# Residue replacements in a nanobody against a ribonuclease P protein

The target is the ribonuclease P protein component from Rhodospirillales.

Target sequence: MGAALPHLKRRAEFLRAARSGLKSVTPGLILQARRRHGRERFAFEGDSARVGFTVSKKVGNAVIRNRARRRLRAAAEQILADHALAGHDYVIIGRAATPERPFGKLLEDLTKSLKRLKLYKEGDSAPGESS

Starting nanobody, numbered sequentially along the chain: ELQLVESGGGLVQAGGSLTVSCAASGRFAGIDEMAWSRQAPGKERELVAGIFSDGGTAYADTVKGRFTISRDNAKNTLYLQMNSLKPEDTAMYYCAAELEYPTNPYSPFDYWGQGTQVTVSG

Computed backbone of the complex, before any changes:
Amino acid sequence: MGAALPHLKRRAEFLRAARSGLKSVTPGLILQARRRHGRERFAFEGDSARVGFTVSKKVGNAVIRNRARRRLRAAAEQILADHALAGHDYVIIGRAATPERPFGKLLEDLTKSLKRLKLYKEGDSAPGESS
Amino acid sequence: ELQLVESGGGLVQAGGSLTVSCAASGRFAGIDEMAWSRQAPGKERELVAGIFSDGGTAYADTVKGRFTISRDNAKNTLYLQMNSLKPEDTAMYYCAAELEYPTNPYSPFDYWGQGTQVTVSG
């Protein structure tokens, strides 16, 4: 039942992740994340996890940045579809290595970041939801 | 440990009204936010209403104008008054709470109740 996650679309959502967020730095990406609170829980459908991508101009020209973004999106689709926590926003930030880093290493970077931050859903969706 | 126990669910005719309650008990540092969620068979759990530490409230568009969330701090009880009920409101209704210092980052809320069933017949 894996579905594509909704994407962050507004600058304020990215800024909140950057300011309040847990952060993990790896060679191929930076992961920022936060649990949503208060009224923001009601601004979107349900409690689904959401994902956003940022690739700055320092990474390269438009072609290079688009490649980095596509690679980060592909990694997120493989990992976050089944392992993202409900009620959380995830922002994945491209780095200089992102466009050319072996894709398997990008997957490892993302998985390691999620586990380091304790934001990796391990199996069943809700061991604590019933109590 | 915070415990949340819902009650007041039942069978009601379309167009009718029902209030569900959630009693909070046990040892806890302080509740920052409480909410009602619901889950119909075969569907994802969805947020219905929330009440925040500043006393403000928020509602899903599907229930706005029909449902009212409220809280009695003296009794540590959360309420959801549901009016103009529709068959689509049929679901298990869950109380949820987030503490001032969140203790469960793996869930949208720190604590959840067991749920109370609301069935709206048409």

All structures and binding effects described here are computed predictions, not experimental measurements.

1. What happens if the nanobody changes phenylalanine 52 to tyrosine, aspartate 54 to leucine and asparagine 104 to aspartate? Its Phe52 rests against the target's Gly38, Arg39 and Phe42, Asp54 forms a salt bridge with target Arg39, and the Asn104 backbone hydrogen-bonds to target Arg35. Predicted binding is greatly reduced, with no reliable placement on the target. Losing the charge pair or adding a hydroxyl to a packed ring could be responsible. The starting design remains the template, the best design so far, on which each step builds.

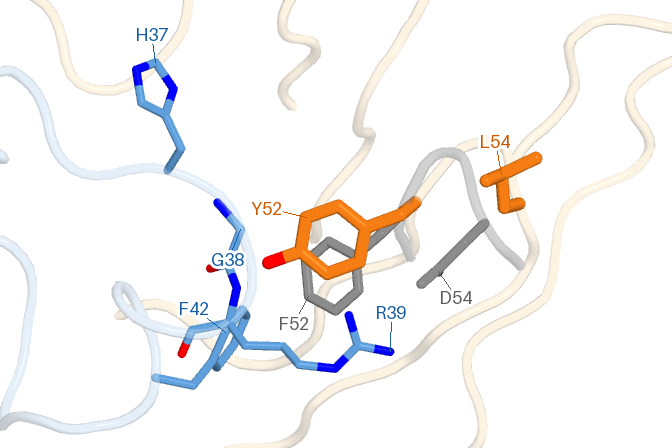
Phenylalanine 52 to tyrosine and aspartate 54 to leucine are overlaid on the template's pose near target Gly38, Arg39 and Phe42, with old side chains gray, new ones orange and target residues blue. In every panel, a dashed line is a polar contact in that particular model; the text follows the consensus of the predictions, so the two can differ.

2. What comes of changing proline 105 to glutamate and tyrosine 106 to histidine? In the binder's CDR3 loop, the Pro105 backbone bonds to target His88, while Tyr106 lies against target Leu85 and Lys118. Predicted binding is improved, and this becomes the template. Glu105 keeps the backbone bond, and His106 still meets Lys118 but leaves Leu85. An added negative charge may suit this arginine-rich site, though neither replacement can be credited alone.

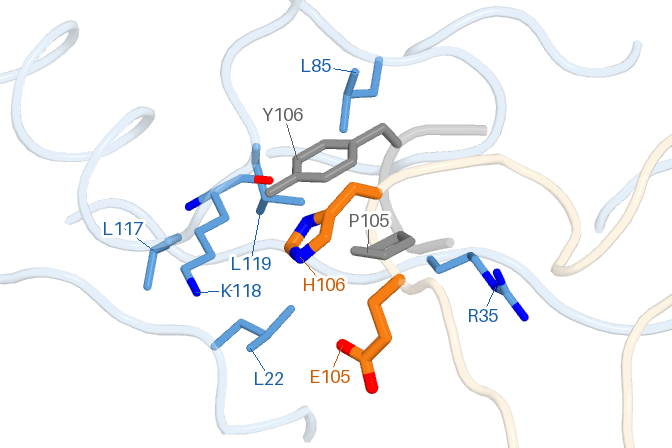
Proline 105 to glutamate and tyrosine 106 to histidine appear with target Leu22, Arg35, Leu85 and Lys118.

3. How does the design respond to changing glutamate 33 to leucine and proline 108 to glutamine? Glu33, in CDR1, bonds to the target's Gly38 backbone and pairs with its Arg41. Pro108 contacts target Ala86 and Gly87, and its backbone bonds to Arg41. Predicted binding is essentially unchanged, so the template stays. Leu33 now touches target Phe42, and Gln108 adds a hydrogen bond to target Asp47. Binder Glu98 trades its bond to target His37 for one to the Gly38 backbone, and binder His106 gains one to the target's Leu117 backbone. These gains may roughly offset the lost salt bridge.

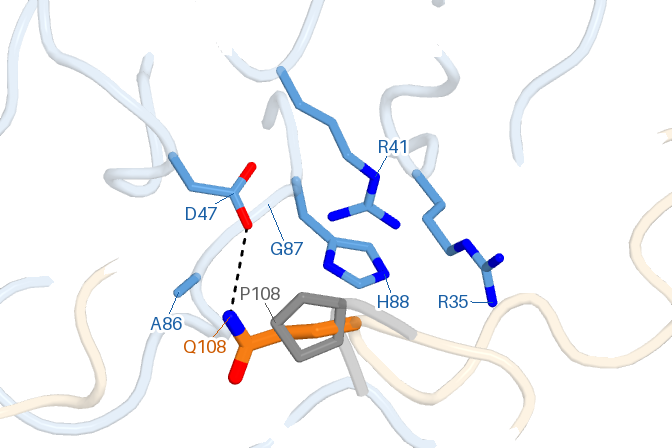
Proline 108 to glutamine is shown among target Arg41, Asp47, Ala86 and Gly87.

4. What is the effect of changing proline 102 to leucine and glutamate 105 to aspartate? Pro102 only grazes target Arg35, and Glu105 bonds through its backbone to target His88. The pair is predicted to be very damaging, yields no dependable complex and is dropped. The old contacts do little to explain this, though the loop's shape may be disturbed.

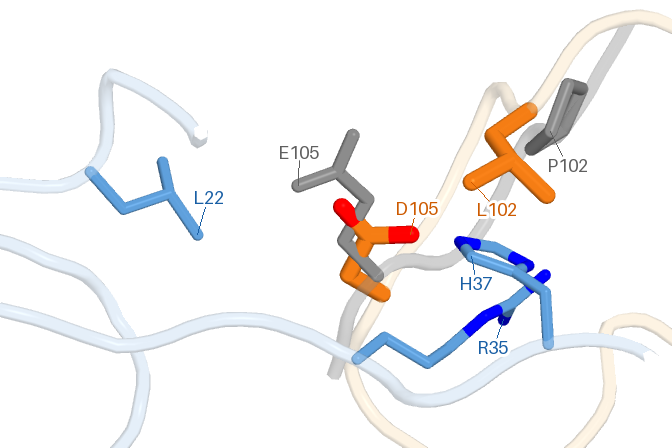
Proline 102 to leucine and glutamate 105 to aspartate are overlaid near target Leu22, Arg35 and His37.

5. What if alanine 58 to lysine joins glutamate 33 to leucine and proline 108 to glutamine? Ala58, in CDR2, touches target Phe42. Glu33 engages target Gly38 and Arg41, and Pro108 meets target Arg41, Ala86 and Gly87. The combination is predicted to stabilize the complex greatly, and all three enter the template. Lys58 lies along target Arg39 and Phe42, Gln108 again bonds to target Asp47, and Leu33 makes only faint contact. Binder Leu47 gains packing and a backbone-to-backbone bond with target Gly46. Only Lys58 separates this design from that of step 3, so it accounts for the gain in this background, perhaps because its long chain covers more surface and adjusts how the nanobody sits.

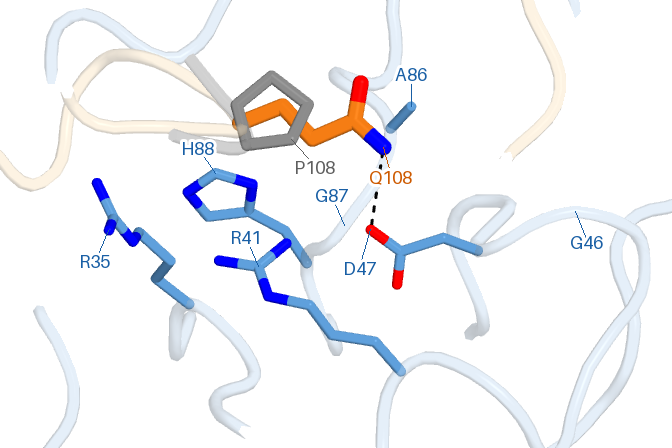
Proline 108 to glutamine is drawn with target Arg41, Gly46, Asp47 and Ala86.

6. How do glutamate 98 to aspartate and aspartate 110 to phenylalanine fare? Glu98 rests on target His37, bonds to the Gly38 backbone and pairs with Arg41, while Asp110 forms a salt bridge with target Arg35. Predicted binding is sharply reduced, and the template is kept. No credible bound arrangement emerges. A shorter acid at 98 may fall short of its partners, and phenylalanine cannot supply the charge at 110.

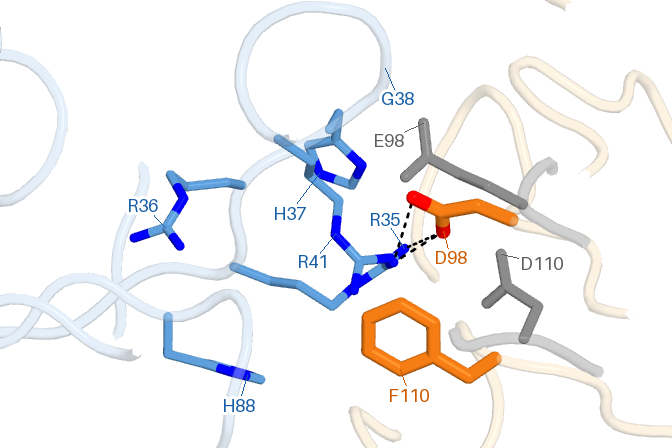
Glutamate 98 to aspartate and aspartate 110 to phenylalanine appear beside target Arg35, His37, Gly38 and Arg41.

7. What follows from changing aspartate 32 to asparagine and proline 102 to serine? Asp32 brushes target Gly38, and in the current template Pro102 sits against target Arg35 and His37. The replacements are predicted to be helpful, and both are carried forward. Asn32 remains marginal at Gly38 and Ser102 only skims Arg35, so the contacts do not explain the gain.

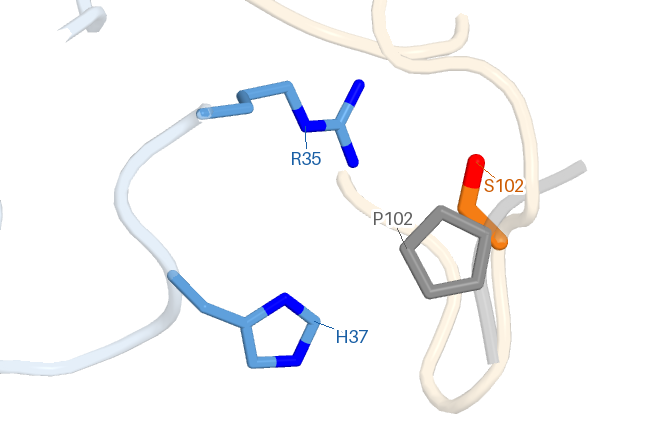
Proline 102 to serine is shown next to target Arg35 and His37.

8. What do glutamate 98 to tyrosine and phenylalanine 109 to tyrosine do? Both old residues meet target Arg41, Glu98 by charge and Phe109 by packing, and Glu98 also holds target His37 and Gly38. The step is predicted to destabilize the complex severely and is not adopted. The nanobody's position becomes uncertain, plausibly because a bulky neutral ring cannot stand in for the acid, although the new hydroxyl at 109 may contribute.

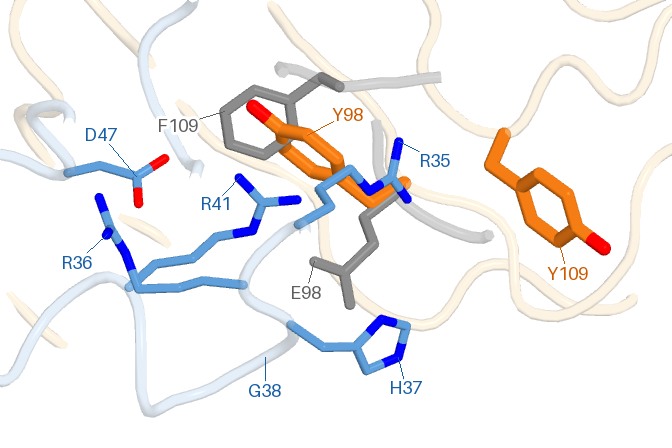
Glutamate 98 to tyrosine and phenylalanine 109 to tyrosine are overlaid near target His37, Gly38, Arg41 and Asp47.

9. What about asparagine 104 to glutamate with aspartate 110 to tryptophan? Both positions hold target Arg35, Asn104 through its backbone and Asp110 through a salt bridge. This is predicted to be highly harmful, leaving the template as it is. No trustworthy binding mode is found, which suggests that an acid at 104 does not make up for exchanging the one at 110 for a large ring.

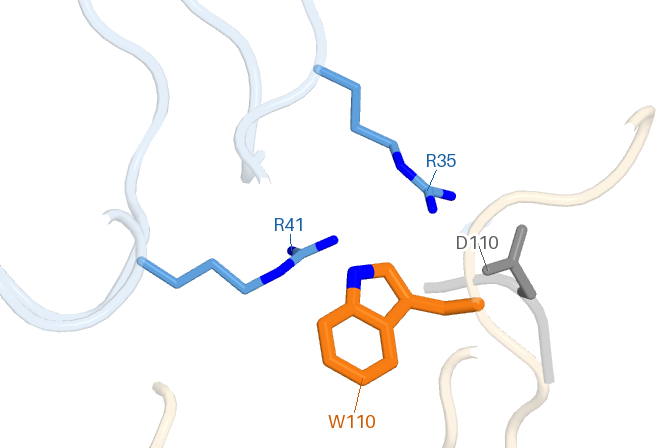
Aspartate 110 to tryptophan is overlaid beside target Arg35 and Arg41.

10. How does the complex respond to asparagine 104 to lysine and aspartate 110 to glutamate? The old residues again share target Arg35 as their partner. Predicted binding is much reduced, without a well-defined complex, and neither replacement is kept. Lysine may be repelled by the basic target, or glutamate may be too long for the salt bridge despite keeping the charge.

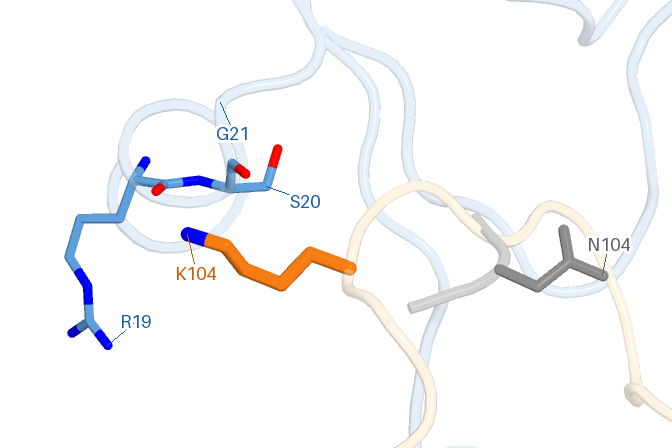
Asparagine 104 to lysine is overlaid near target Arg19, Ser20 and Gly21.

11. What results from changing glutamate 100 to asparagine and serine 102 to proline? Glu100 has no lasting contact with the target, and Ser102 lightly touches target Arg35. The pair is predicted to be tolerated but brings no clear advantage, so the template stands. Asn100 grazes target His37, Pro102 grazes Arg35, and binder Leu47 loses its packing against target Gly46. Both edited positions seem peripheral enough to accept these residues.

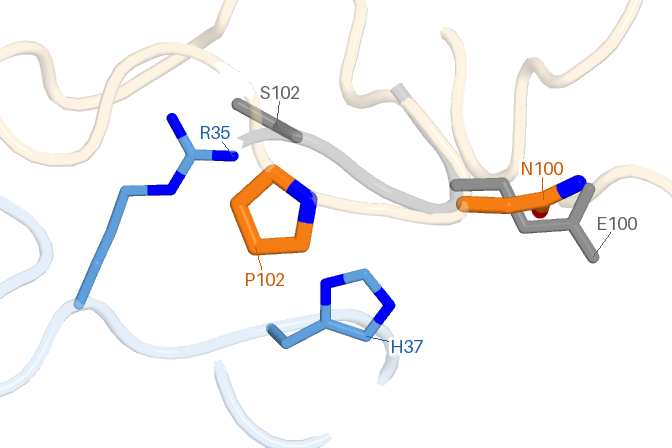
Glutamate 100 to asparagine and serine 102 to proline appear with target Arg35 and His37.

12. Where do serine 107 to asparagine and aspartate 110 to threonine lead? The Ser107 backbone and the Asp110 side chain both engage target Arg35. Predicted binding is greatly reduced, and the variant, which cannot be placed reliably, is set aside. Losing the charge opposite Arg35 is a likely cause, though a larger residue at 107 could also crowd the loop.

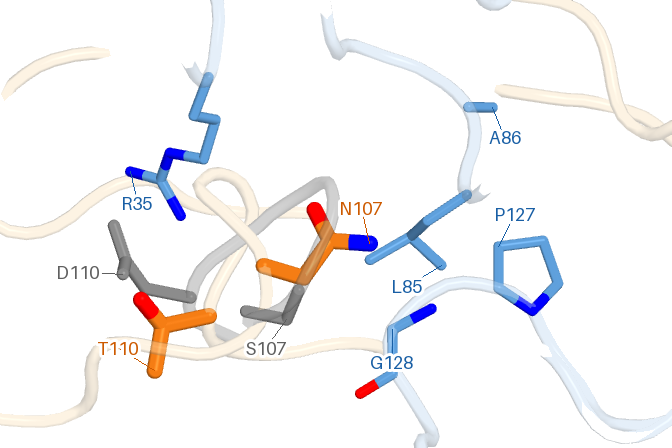
Serine 107 to asparagine and aspartate 110 to threonine are overlaid among target Arg35, Leu85, Ala86 and Pro127.

13. What happens on changing glutamate 98 to serine and serine 107 to histidine? Glu98 meets target His37, Gly38 and Arg41, and the Ser107 backbone bonds to target Arg35. These replacements are predicted to be severely damaging and are discarded. With no convincing complex to inspect, the inference is that serine lacks the reach and charge of glutamate, that histidine is too bulky, or both.

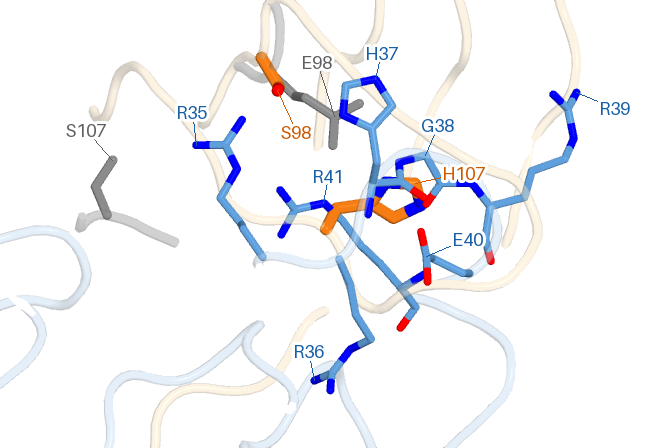
Glutamate 98 to serine and serine 107 to histidine are overlaid near target Arg35, His37, Gly38 and Arg41.

14. How do phenylalanine 52 to asparagine and glutamate 100 to aspartate affect the design? Phe52 covers target Gly38, Arg39 and Phe42, whereas Glu100 has no consistent partner. The step is predicted to destabilize the complex strongly, and the template is retained. No clear bound position remains. Loss of the aromatic surface seems the likelier cause, since position 100 accepts a different replacement in step 11.

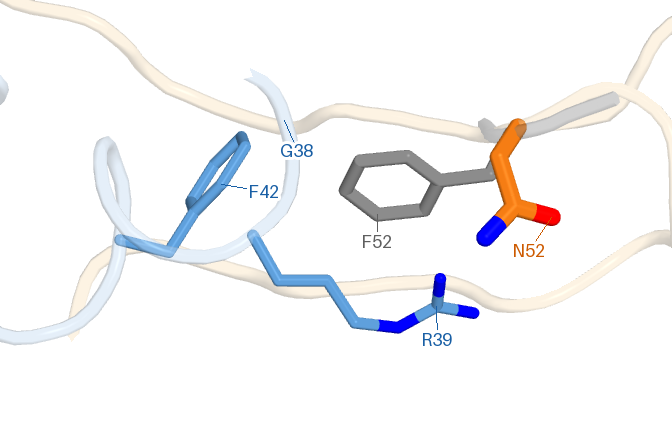
Phenylalanine 52 to asparagine is overlaid against target Gly38, Arg39 and Phe42.

15. What comes of glycine 50 to leucine, glutamine 108 to valine and phenylalanine 109 to valine? Gly50 just reaches target Phe42, Gln108 bonds to target Arg41 and Asp47 and touches Ala86, and Phe109 leans on Arg41. Together they are predicted to be very harmful, and none is kept. The complex is poorly defined. Crowding at 50, a lost side-chain bond at 108 and thinner packing at 109 could each play a part.

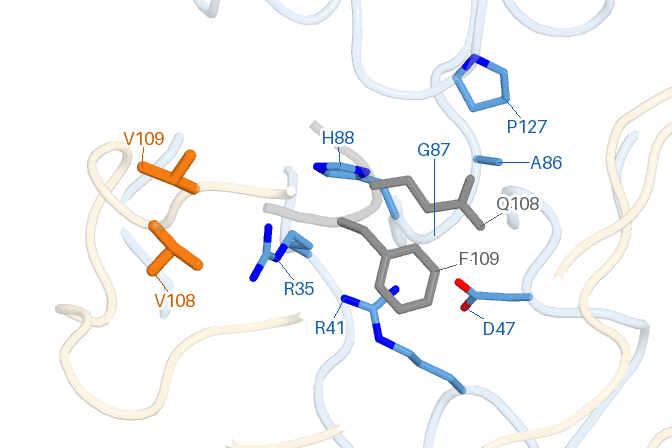
Glutamine 108 to valine and phenylalanine 109 to valine are overlaid near target Arg41, Asp47 and Ala86.

16. What is the effect of lysine 58 to valine and glutamine 108 to glycine? Lys58 rests on target Phe42, and Gln108 engages target Arg41, Asp47 and Ala86. Predicted binding is greatly reduced, so the template holds. Val58 still touches Phe42 and Gly108 keeps the backbone bond to Arg41, but the contacts from 108 to Asp47 and Ala86 vanish. In the binder's framework, Glu44 loses a salt bridge with target Lys121, and Leu47 lets go of target Gly46. One or both of the longer side chains may help seat the framework.

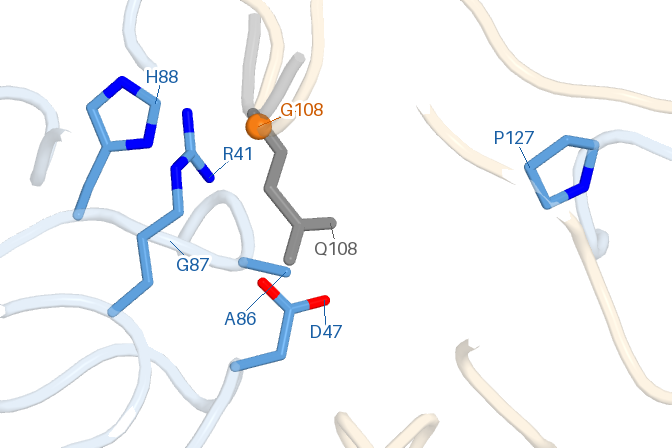
Glutamine 108 to glycine is shown with target Arg41, Asp47, Ala86 and Gly87.

The best design overall is the one from step 7, whose predicted binding is greatly improved over the start. It carries Asn32, Leu33, Lys58, Ser102, Glu105, His106 and Gln108, and its interface is modelled with confidence.

Final sequence: ELQLVESGGGLVQAGGSLTVSCAASGRFAGINLMAWSRQAPGKERELVAGIFSDGGTKYADTVKGRFTISRDNAKNTLYLQMNSLKPEDTAMYYCAAELEYSTNEHSQFDYWGQGTQVTVSG

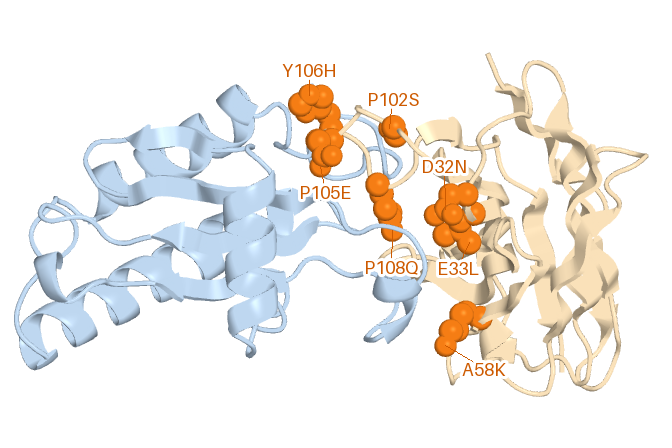
The whole final complex shows the target in pale blue and the binder in pale orange, with side chains that differ from the start as orange spheres.

The predictions favor a binder that meets the target's arginines with well-placed acids: binder Asp54 at target Arg39, Glu98 at Arg41 and Asp110 at Arg35. They also favor nonpolar cover over the target stretch from Gly38 to Phe42, supplied by the binder's aromatic Phe52 and Phe109, its Leu47 and the long chain of its Lys58. In CDR3, the backbone at 104, 105, 107 and 108 bonds to target Arg35, His88 and Arg41, so loop shape probably matters, and a polar glutamine at 108 reaches target Asp47. The framework extends the interface, with Glu44 pairing with target Lys121, and Arg45 and Trp112 resting on target Pro127.

The predictions disfavor designs that remove or resize the acids at 98 and 110, alter the phenylalanines at 52 and 109, replace Asn104, enlarge Ser107 or shorten Gln108. Each of those changes comes alongside others, so they mark risks rather than proven individual effects. Even variants with charge-preserving swaps between aspartate and glutamate fare poorly, which suggests keeping the length of the contacting acids as well as their charge.